Antibody variants against the Doc toxin

The target is the bacterial Death on curing protein, or Doc toxin: MSGLFKIRYLSTAENDLDDIFDYILKDNPSAALSLLEKFDHSISQLALNPEIGVIPRDDRLKKLGYRMLIIDRYLVFYVVKTKTIQFRRVIHGARKYSFLL

The starting antibody Fv, numbered sequentially along each chain: VH: EVQLVQSGAEVKKPGSSVKVSCKASGGSLNNYGVSWVRQAPGQGLEWMGAIIIIPGPANYAQKFQGRVTITADESTSTAYMELSSLRSEDTAVYYCARQRNAFFTIDYWGQGTLVTVSS VL: NFMLTQPHSVSESPGKTVTISCTRSSGKIHRGSLQWYQQRPGSAPTTVIYELLRRLSGVPDRFSGSIDSSSNSASLTISGLKTEDEADYYCQSADRNLQYAVFGGGTKLTVL

This is the structural model for those sequences.
Amino acid sequence: MSGLFKIRYLSTAENDLDDIFDYILKDNPSAALSLLEKFDHSISQLALNPEIGVIPRDDRLKKLGYRMLIIDRYLVFYVVKTKTIQFRRVIHGARKYSFLL
Amino acid sequence: EVQLVQSGAEVKKPGSSVKVSCKASGGSLNNYGVSWVRQAPGQGLEWMGAIIIIPGPANYAQKFQGRVTITADESTSTAYMELSSLRSEDTAVYYCARQRNAFFTIDYWGQGTLVTVSS
Amino acid sequence: NFMLTQPHSVSESPGKTVTISCTRSSGKIHRGSLQWYQQRPGSAPTTVIYELLRRLSGVPDRFSGSIDSSSNSASLTISGLKTEDEADYYCQSADRNLQYAVFGGGTKLTVL
Repeated sequence: MSGLFKIRYLSTAENDLDDIFDYILKDNPSAALSLLEKFDHSISQLALNPEIGVIPRDDRLKKLGYRMLIIDRYLVFYVVKTKTIQFRRVIHGARKYSFLL
Repeated sequence: EVQLVQSGAEVKKPGSSVKVSCKASGGSLNNYGVSWVRQAPGQGLEWMGAIIIIPGPANYAQKFQGRVTITADESTSTAYMELSSLRSEDTAVYYCARQRNAFFTIDYWGQGTLVTVSS
Repeated sequence: NFMLTQPHSVSESPGKTVTISCTRSSGKIHRGSLQWYQQRPGSAPTTVIYELLRRLSGVPDRFSGSIDSSSNSASLTISGLKTEDEADYYCQSADRNLQYAVFGGGTKLTVL
């Protein structure tokens, strides 16, 4: 019996991460790498403890089982499946996100 | 500093199994991962599998699924790799490597264990 | 499920600069982190660069990493080449689901 969860990304979450990294990289490579390091660290911690993310206030998202990590100004939305963490979206925190999920 | 010390060289017959140990000294393996990587003579590095975070389950490269078992003993800070149904093409140096995160970022390598499979 | 492709060999004279490439076949080069390992003949590998650009403690600053999003590749650059830099160099990344590590085929650096 183990606490380590597998990581899976939906294509939308992958594209979100790629778009964010590519956007920042154009102007500030150091900031892009710093952000990736923060994402990598948080994802590693999440694989050990999938419940460290906060539960969104939106009632529909709560009922769907969403949690989110806050990394810098970004919200990382995920759900916990049987021994798997499924990343759904990565959205800038200033955006309205309920209809994007 | 952490040192990874592996068990000594082995000569094995085809069809047998080998179990290589990897002991950490100067630190612990707990909350780290351990990868096993082999290198056939004159060839590159080939990832075999890992326990991503100790304690925890192992993940295996598809090529070795069903033949390799990777385990760890937390109390002795020792990881093990057992490879069964040995063939001559399994002749290689086998390395253990401590990984510091789920991205297989290796910080320390063992010295290597030569396994020779011959009749 | 992807490959990391490296040139089989590169060579350069002492004091000069060499660049070793690592091209990812599918998915973005920055996914799954990226490490560089040095393996001198007869020795175990040692870590040089981790997390794309970071040098491991004790690695000289003449070793540097970079990425190029347009070619989907990473590079290890060694300036001020020394004869002791003669080694095999491997890049390594993880799959996007963090289940497997993938190594490049390796590059033999000869310092003439």

Every structure and outcome here is a model's prediction, not a laboratory measurement.

Problem 1. Heavy A102, in CDR-H3, rests against target S44 and makes a backbone hydrogen bond to it. What does heavy A102L do?

Solution. Predicted binding is stronger, and this variant becomes the running best. Leucine loses the hydrogen bond but stays against target S44 and reaches target L4. The added nonpolar contact probably explains the gain.

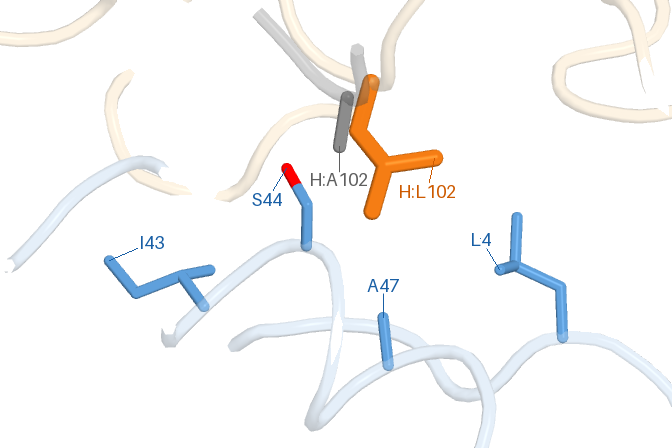
Heavy A102L near target L4 and S44, with the old side chain gray, the new one orange and target residues blue. Throughout, dashed lines are the polar contacts of just the one model drawn; a bond that most other predictions lack is treated as absent in the text.

Problem 2. Heavy P55 touches target M1, while light R96 forms a salt bridge with target E14. How does heavy P55L + light R96P fare?

Solution. Computed binding goes down sharply, and neither substitution is kept. The complex cannot be modelled reliably. Proline removes a charge and constrains the backbone, which may upset CDR-L3, but either substitution could be responsible.

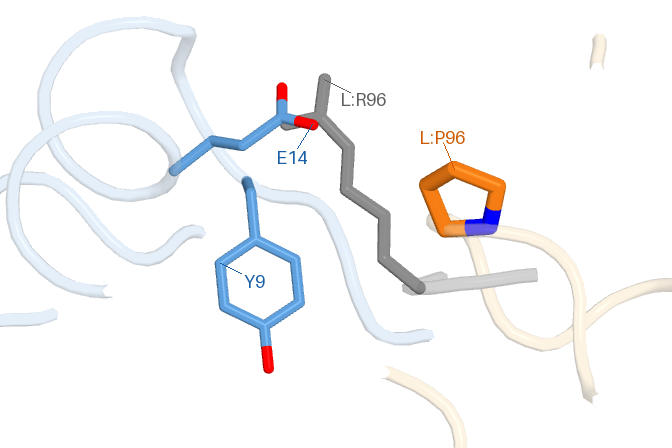
Light R96P, laid onto the earlier design's pose, near target Y9 and E14.

Problem 3. Light K28, in CDR-L1, lies against target D18 and pairs with the charge of target D22. What follows from light K28Y?

Solution. Predicted affinity is lower, so lysine stays. No dependable pose emerges, but a neutral ring presumably suits these aspartates less well than a positive charge.

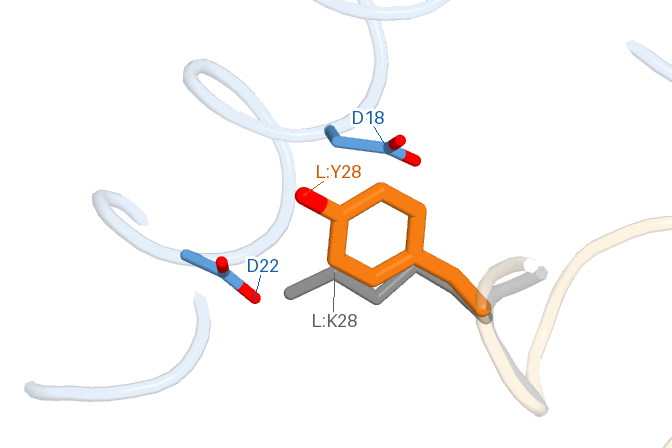
Light K28Y beside target D18 and D22.

Problem 4. Heavy P55 contacts target M1, and light N97 sits against target I7 and R8. What about heavy P55F + light N97V?

Solution. The pair is expected to hurt greatly and is dropped. The antibody's placement is uncertain, so contacts cannot explain the loss or divide it between the substitutions.

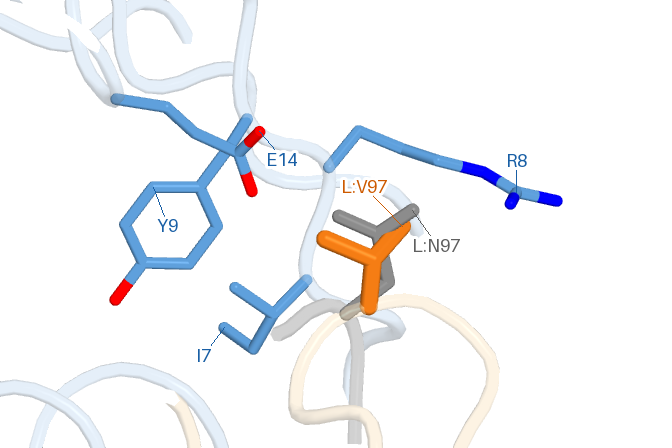
Light N97V among target I7, R8, Y9 and E14.

Problem 5. Heavy P57 has no consistent target contact. Light H30 hydrogen-bonds to target D18 and leans on target F21 and L36. Where does heavy P57A + light H30R lead?

Solution. Predicted binding is weaker, and the running best stands. There is no trustworthy pose. The histidine is the more obvious suspect, although replacing a proline can alter a loop without touching the target.

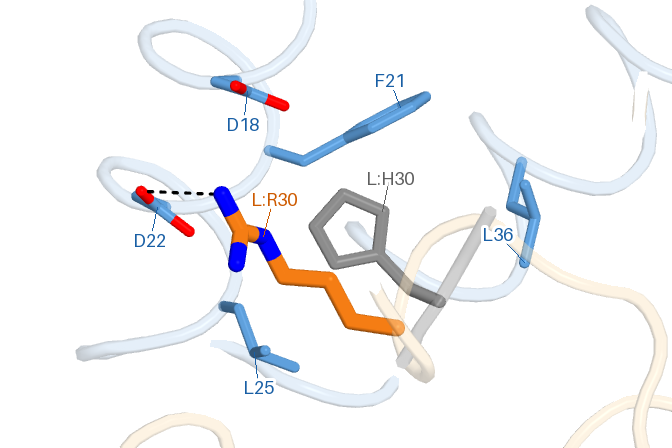
Light H30R near target D18, F21, D22 and L36.

Problem 6. What happens when light H30R alone replaces that histidine beside target D18, F21 and L36?

Solution. Computed binding goes down here too, so histidine stays. Arginine forms salt bridges with target D18 and D22 and still touches F21 and L36, but the pose shifts and light I67 leaves target F21. The longer side chain may cost more in fit than it earns through charge.

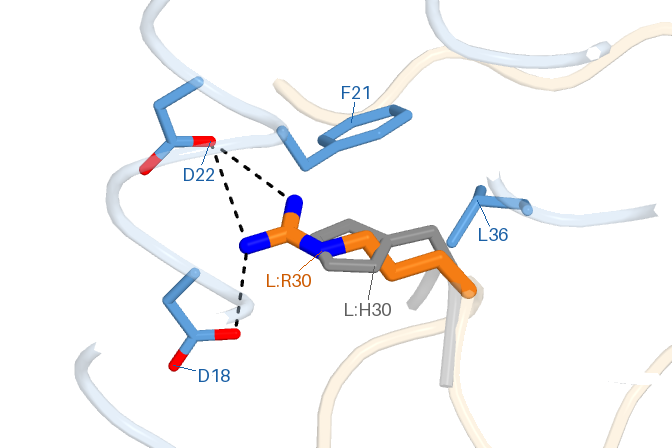
Light H30R with target D18, F21, D22 and L36.

Problem 7. In the running best, light R31 hydrogen-bonds to target Y9. What is the effect of light R31W?

Solution. Predicted affinity is about the same, and the substitution is not adopted. Tryptophan lies against target E14 and hydrogen-bonds to target D18, apparently an even trade.

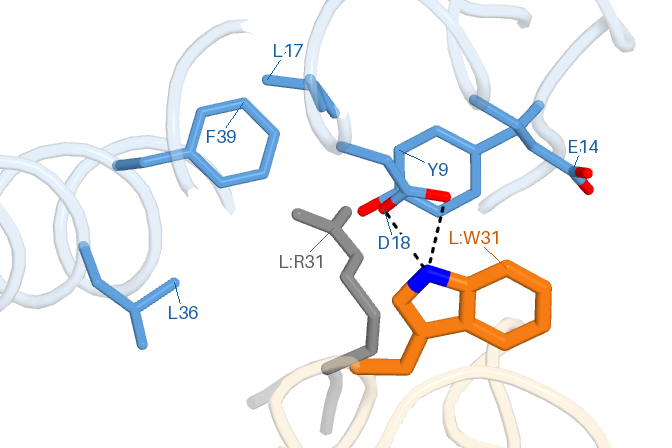
Light R31W near target Y9, E14 and D18.

Problem 8. Light R54, in CDR-L2, makes a salt bridge with target E37. How does light R54N compare?

Solution. Computed binding is essentially unchanged, and arginine is retained. Asparagine hydrogen-bonds to the same glutamate, which suggests that a neutral polar partner is enough here.

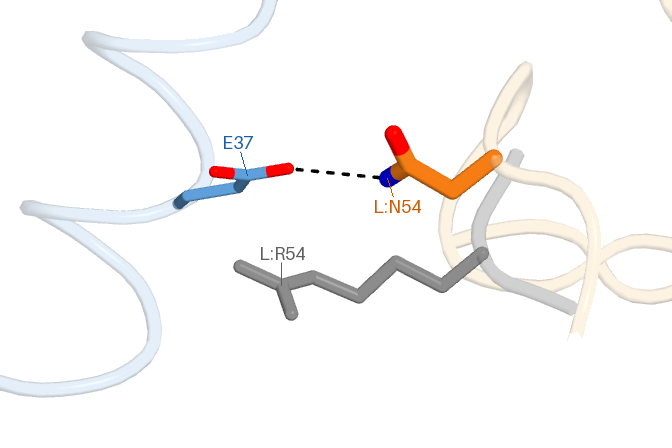
Light R54N beside target E37.

Problem 9. Heavy F103, in CDR-H3, rests on target D40. What does heavy F103P bring?

Solution. Predicted binding holds roughly level, and phenylalanine stays. Proline still meets target D40, but the pose moves. Heavy-chain contacts with target L4 and L48 disappear, while CDR-L1 gains contacts with target D18 and D22. These changes may cancel.

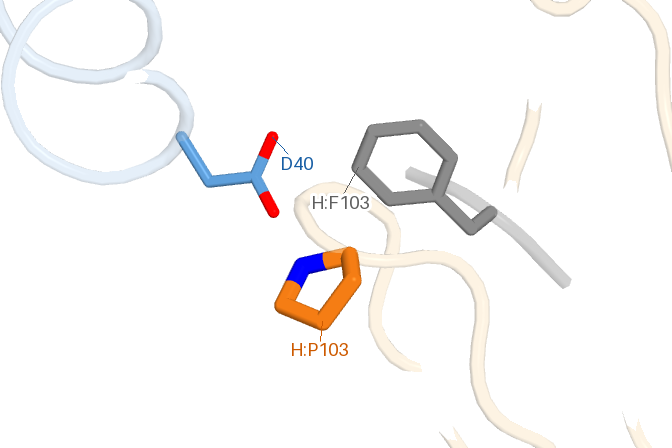
Heavy F103P at target D40, with the old binder laid onto the new pose.

Problem 10. Light K28 touches target D18 and forms a salt bridge with target D22. Which way does light K28N go?

Solution. It is expected to hurt and is set aside. Asparagine touches and hydrogen-bonds to target D18, but the bridge to D22 is gone. As with tyrosine, the missing positive charge is the likely cause.

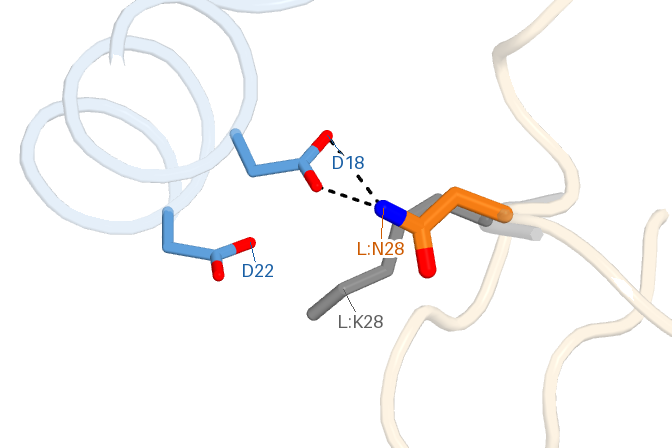
Light K28N beside target D18 and D22.

Problem 11. Light R31 hydrogen-bonds to target Y9, and light L98 only grazes target I7 and I43. What comes of light R31L + L98W?

Solution. Predicted affinity is far lower, and both are discarded. No reliable structure shows why. Leucine cannot make the side-chain hydrogen bonds that arginine and tryptophan offer at light 31, and a bulky ring may crowd light 98, but this step separates neither possibility.

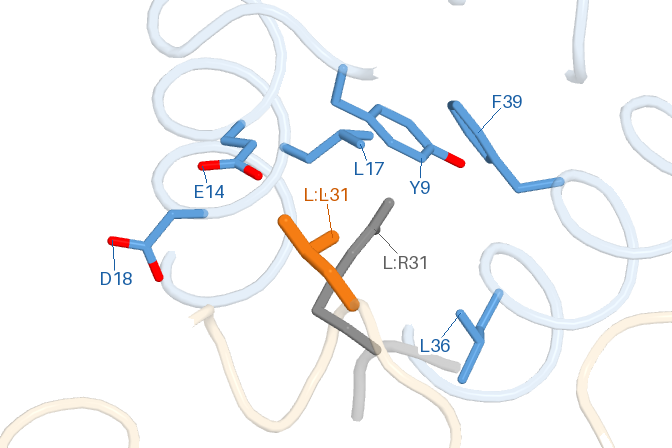
Light R31L near target Y9, E14 and D18.

Problem 12. Light R54 and R96 form salt bridges with target E37 and E14, respectively. How does light R54Y + R96S turn out?

Solution. Computed binding goes down, so both arginines remain. Tyrosine rests against target E37, serine merely brushes target Y9, and neither bridge survives. Since light 54 tolerates asparagine, the loss may lie at light 96, though tyrosine is untested alone.

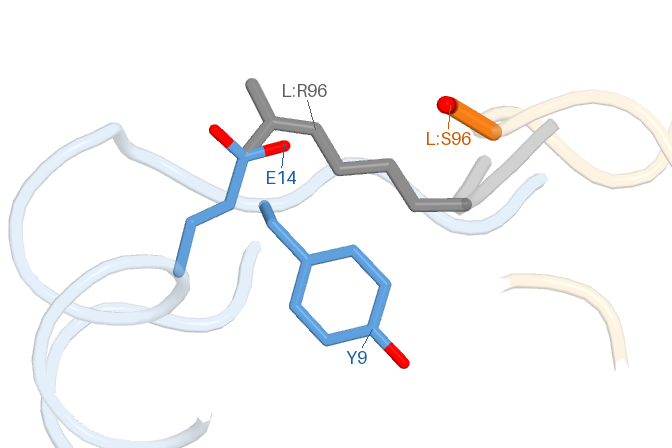
Light R96S near target Y9 and E14.

Problem 13. Light N97, in CDR-L3, lies along a target strand at I7 and R8. What does light N97L do?

Solution. Predicted binding is much weaker, and asparagine is kept. The variant has no well-defined pose. Valine here also belongs to a poorly performing variant, in step 4, so the site may need a small polar group beside the strand's backbone.

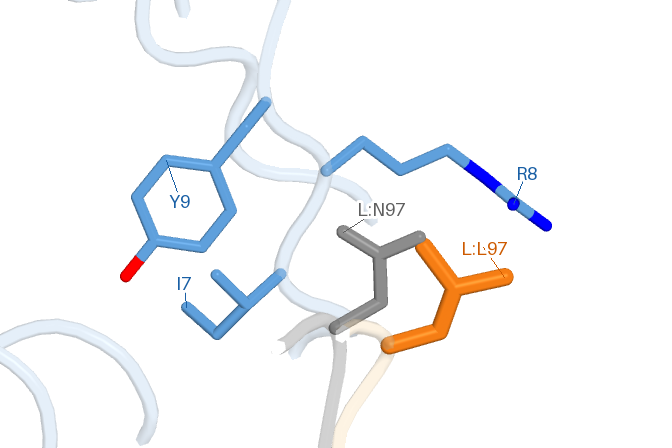
Light N97L alongside target I7, R8 and Y9.

Problem 14. Light L52 makes only faint contact with target L33 and L36, as does light Q99 with target K6. What results from light L52M + Q99D?

Solution. Predicted affinity is much higher, and both substitutions enter the running best. Methionine settles against target L36, and aspartate forms a salt bridge with target R8. Elsewhere, heavy F103 gains target I43, heavy L102 loses target L4, and light H30 leaves target L36 and moves its hydrogen bond from target D18 to D22. Closer nonpolar packing and charge pairing may both contribute, but this step cannot apportion the gain.

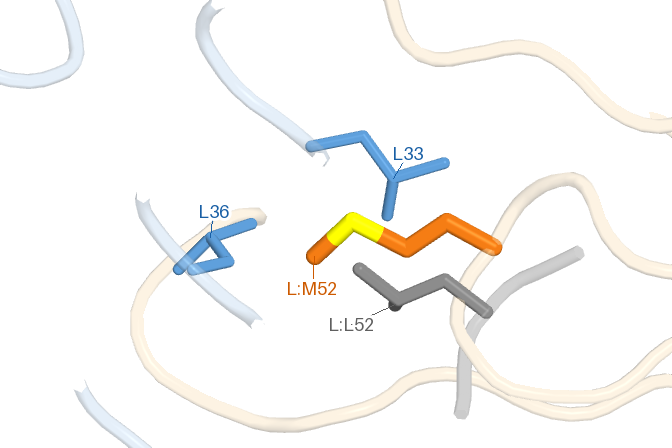
Light L52M next to target L33 and L36.

Problem 15. Light M52 now sits against target L36. What happens with light M52L, leaving light D99 in place?

Solution. Computed binding goes down, so methionine stays. Leucine scarcely reaches target L36. This isolates a contribution from light 52, probably because the longer, more flexible methionine fits the helix surface better.

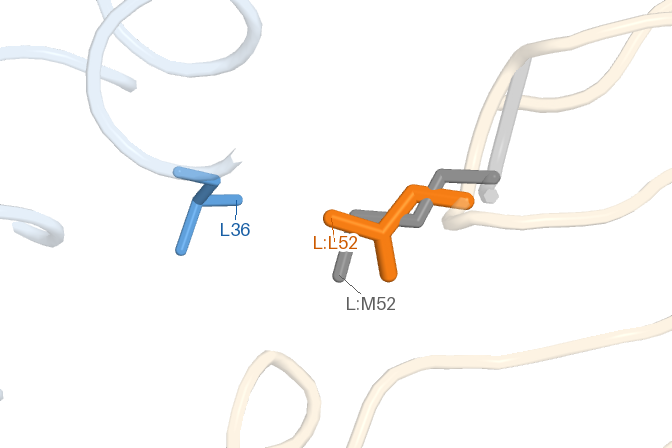
Light M52L next to target L36.

Problem 16. Light K28 now lies against both target D18 and D22, keeping its salt bridge to the latter. How does light K28N fare in this setting?

Solution. Predicted binding is far weaker, and lysine remains. Asparagine again hydrogen-bonds to target D18 and gives up D22, while light H30 also loses its contact with target D18. The penalty exceeds that of step 10, suggesting that this interface relies more on the lysine.

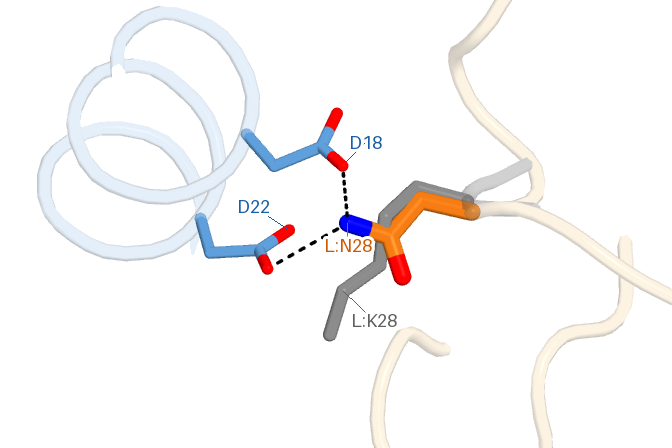
Light K28N with target D18 and D22.

Problem 17. Light L53, in CDR-L2, makes a nonpolar contact with target L33. What is the effect of light L53R?

Solution. It is expected to help and joins the running best. Arginine keeps the contact with target L33, hydrogen-bonds to target S30 and S34, and forms a salt bridge with target E37. Its hydrocarbon stem seems to stand in for leucine while its charged tip serves the polar neighbours. Elsewhere, light I67 reaches target L33 and light N97 hydrogen-bonds to the backbone of target Y9, although light M52 leaves target L36 and light D95 approaches the like charge of target E14.

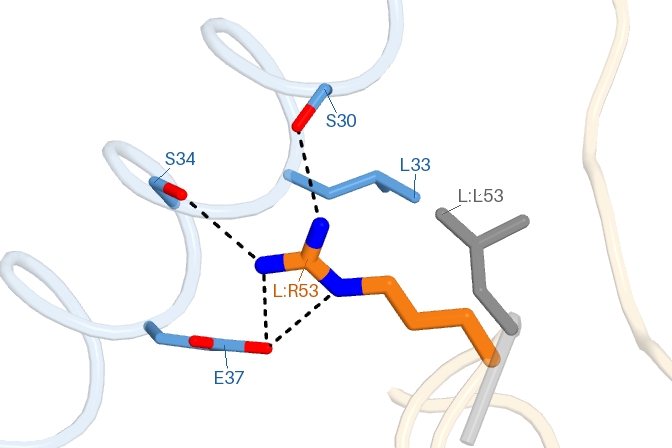
Light L53R among target S30, L33, S34 and E37.

Problem 18. Heavy F103 rests on target D40 and I43. Light R96 now touches target Y9 and forms a salt bridge with target D40. Where does heavy F103H + light R96F lead?

Solution. Predicted affinity is lower, and neither is kept. Histidine preserves the packing and hydrogen-bonds to the backbone of target D40, while light F96 touches target Y9 without the salt bridge. The lost charge is a plausible cause, consistent with steps 2 and 12, but light 96 never changes alone.

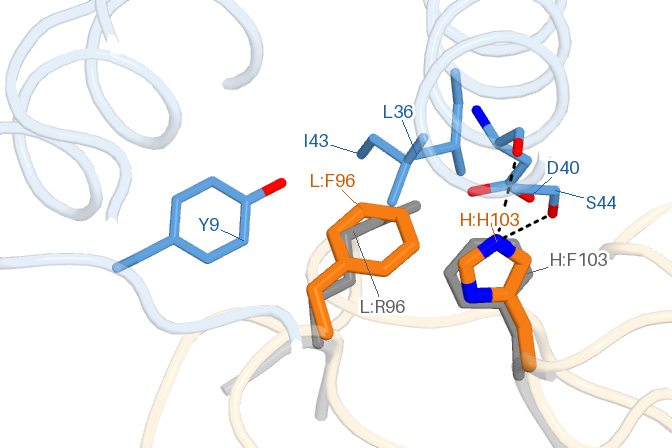
Heavy F103H + light R96F near target Y9, D40 and I43.

The overall best is the design from step 17, which carries heavy A102L with light L52M + L53R + Q99D. Its predicted binding is far stronger than that of the start.

Its sequence is: VH: EVQLVQSGAEVKKPGSSVKVSCKASGGSLNNYGVSWVRQAPGQGLEWMGAIIIIPGPANYAQKFQGRVTITADESTSTAYMELSSLRSEDTAVYYCARQRNLFFTIDYWGQGTLVTVSS VL: NFMLTQPHSVSESPGKTVTISCTRSSGKIHRGSLQWYQQRPGSAPTTVIYEMRRRLSGVPDRFSGSIDSSSNSASLTISGLKTEDEADYYCQSADRNLDYAVFGGGTKLTVL

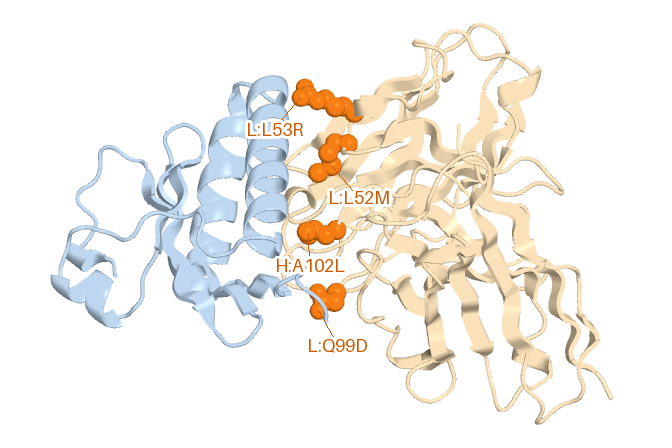
The whole final complex, with the target pale blue, the binder pale orange and side chains that differ from the start as orange spheres.

The predictions favor a binder whose light chain matches the target's charges patch by patch. The acidic helix at target D18 and D22 prefers lysine at light 28, with histidine rather than arginine at light 30. The basic strand at target K6 and R8 pairs with aspartate at light 99, while asparagine at light 97 hydrogen-bonds to target E14 and the Y9 backbone. Arginine at light 53 serves target S30, L33, S34 and E37, and arginine at light 96 is probably worth keeping.

Nonpolar reach is favored too, with methionine at light 52 near target L33 and L36, and leucine at heavy 102 against target S44. Light 31, light 54 and heavy 103 each tolerate the lone replacement tried. The predictions argue against neutralizing light 28, putting a hydrophobic side chain at light 97, or adding salt bridges at the expense of the surrounding fit.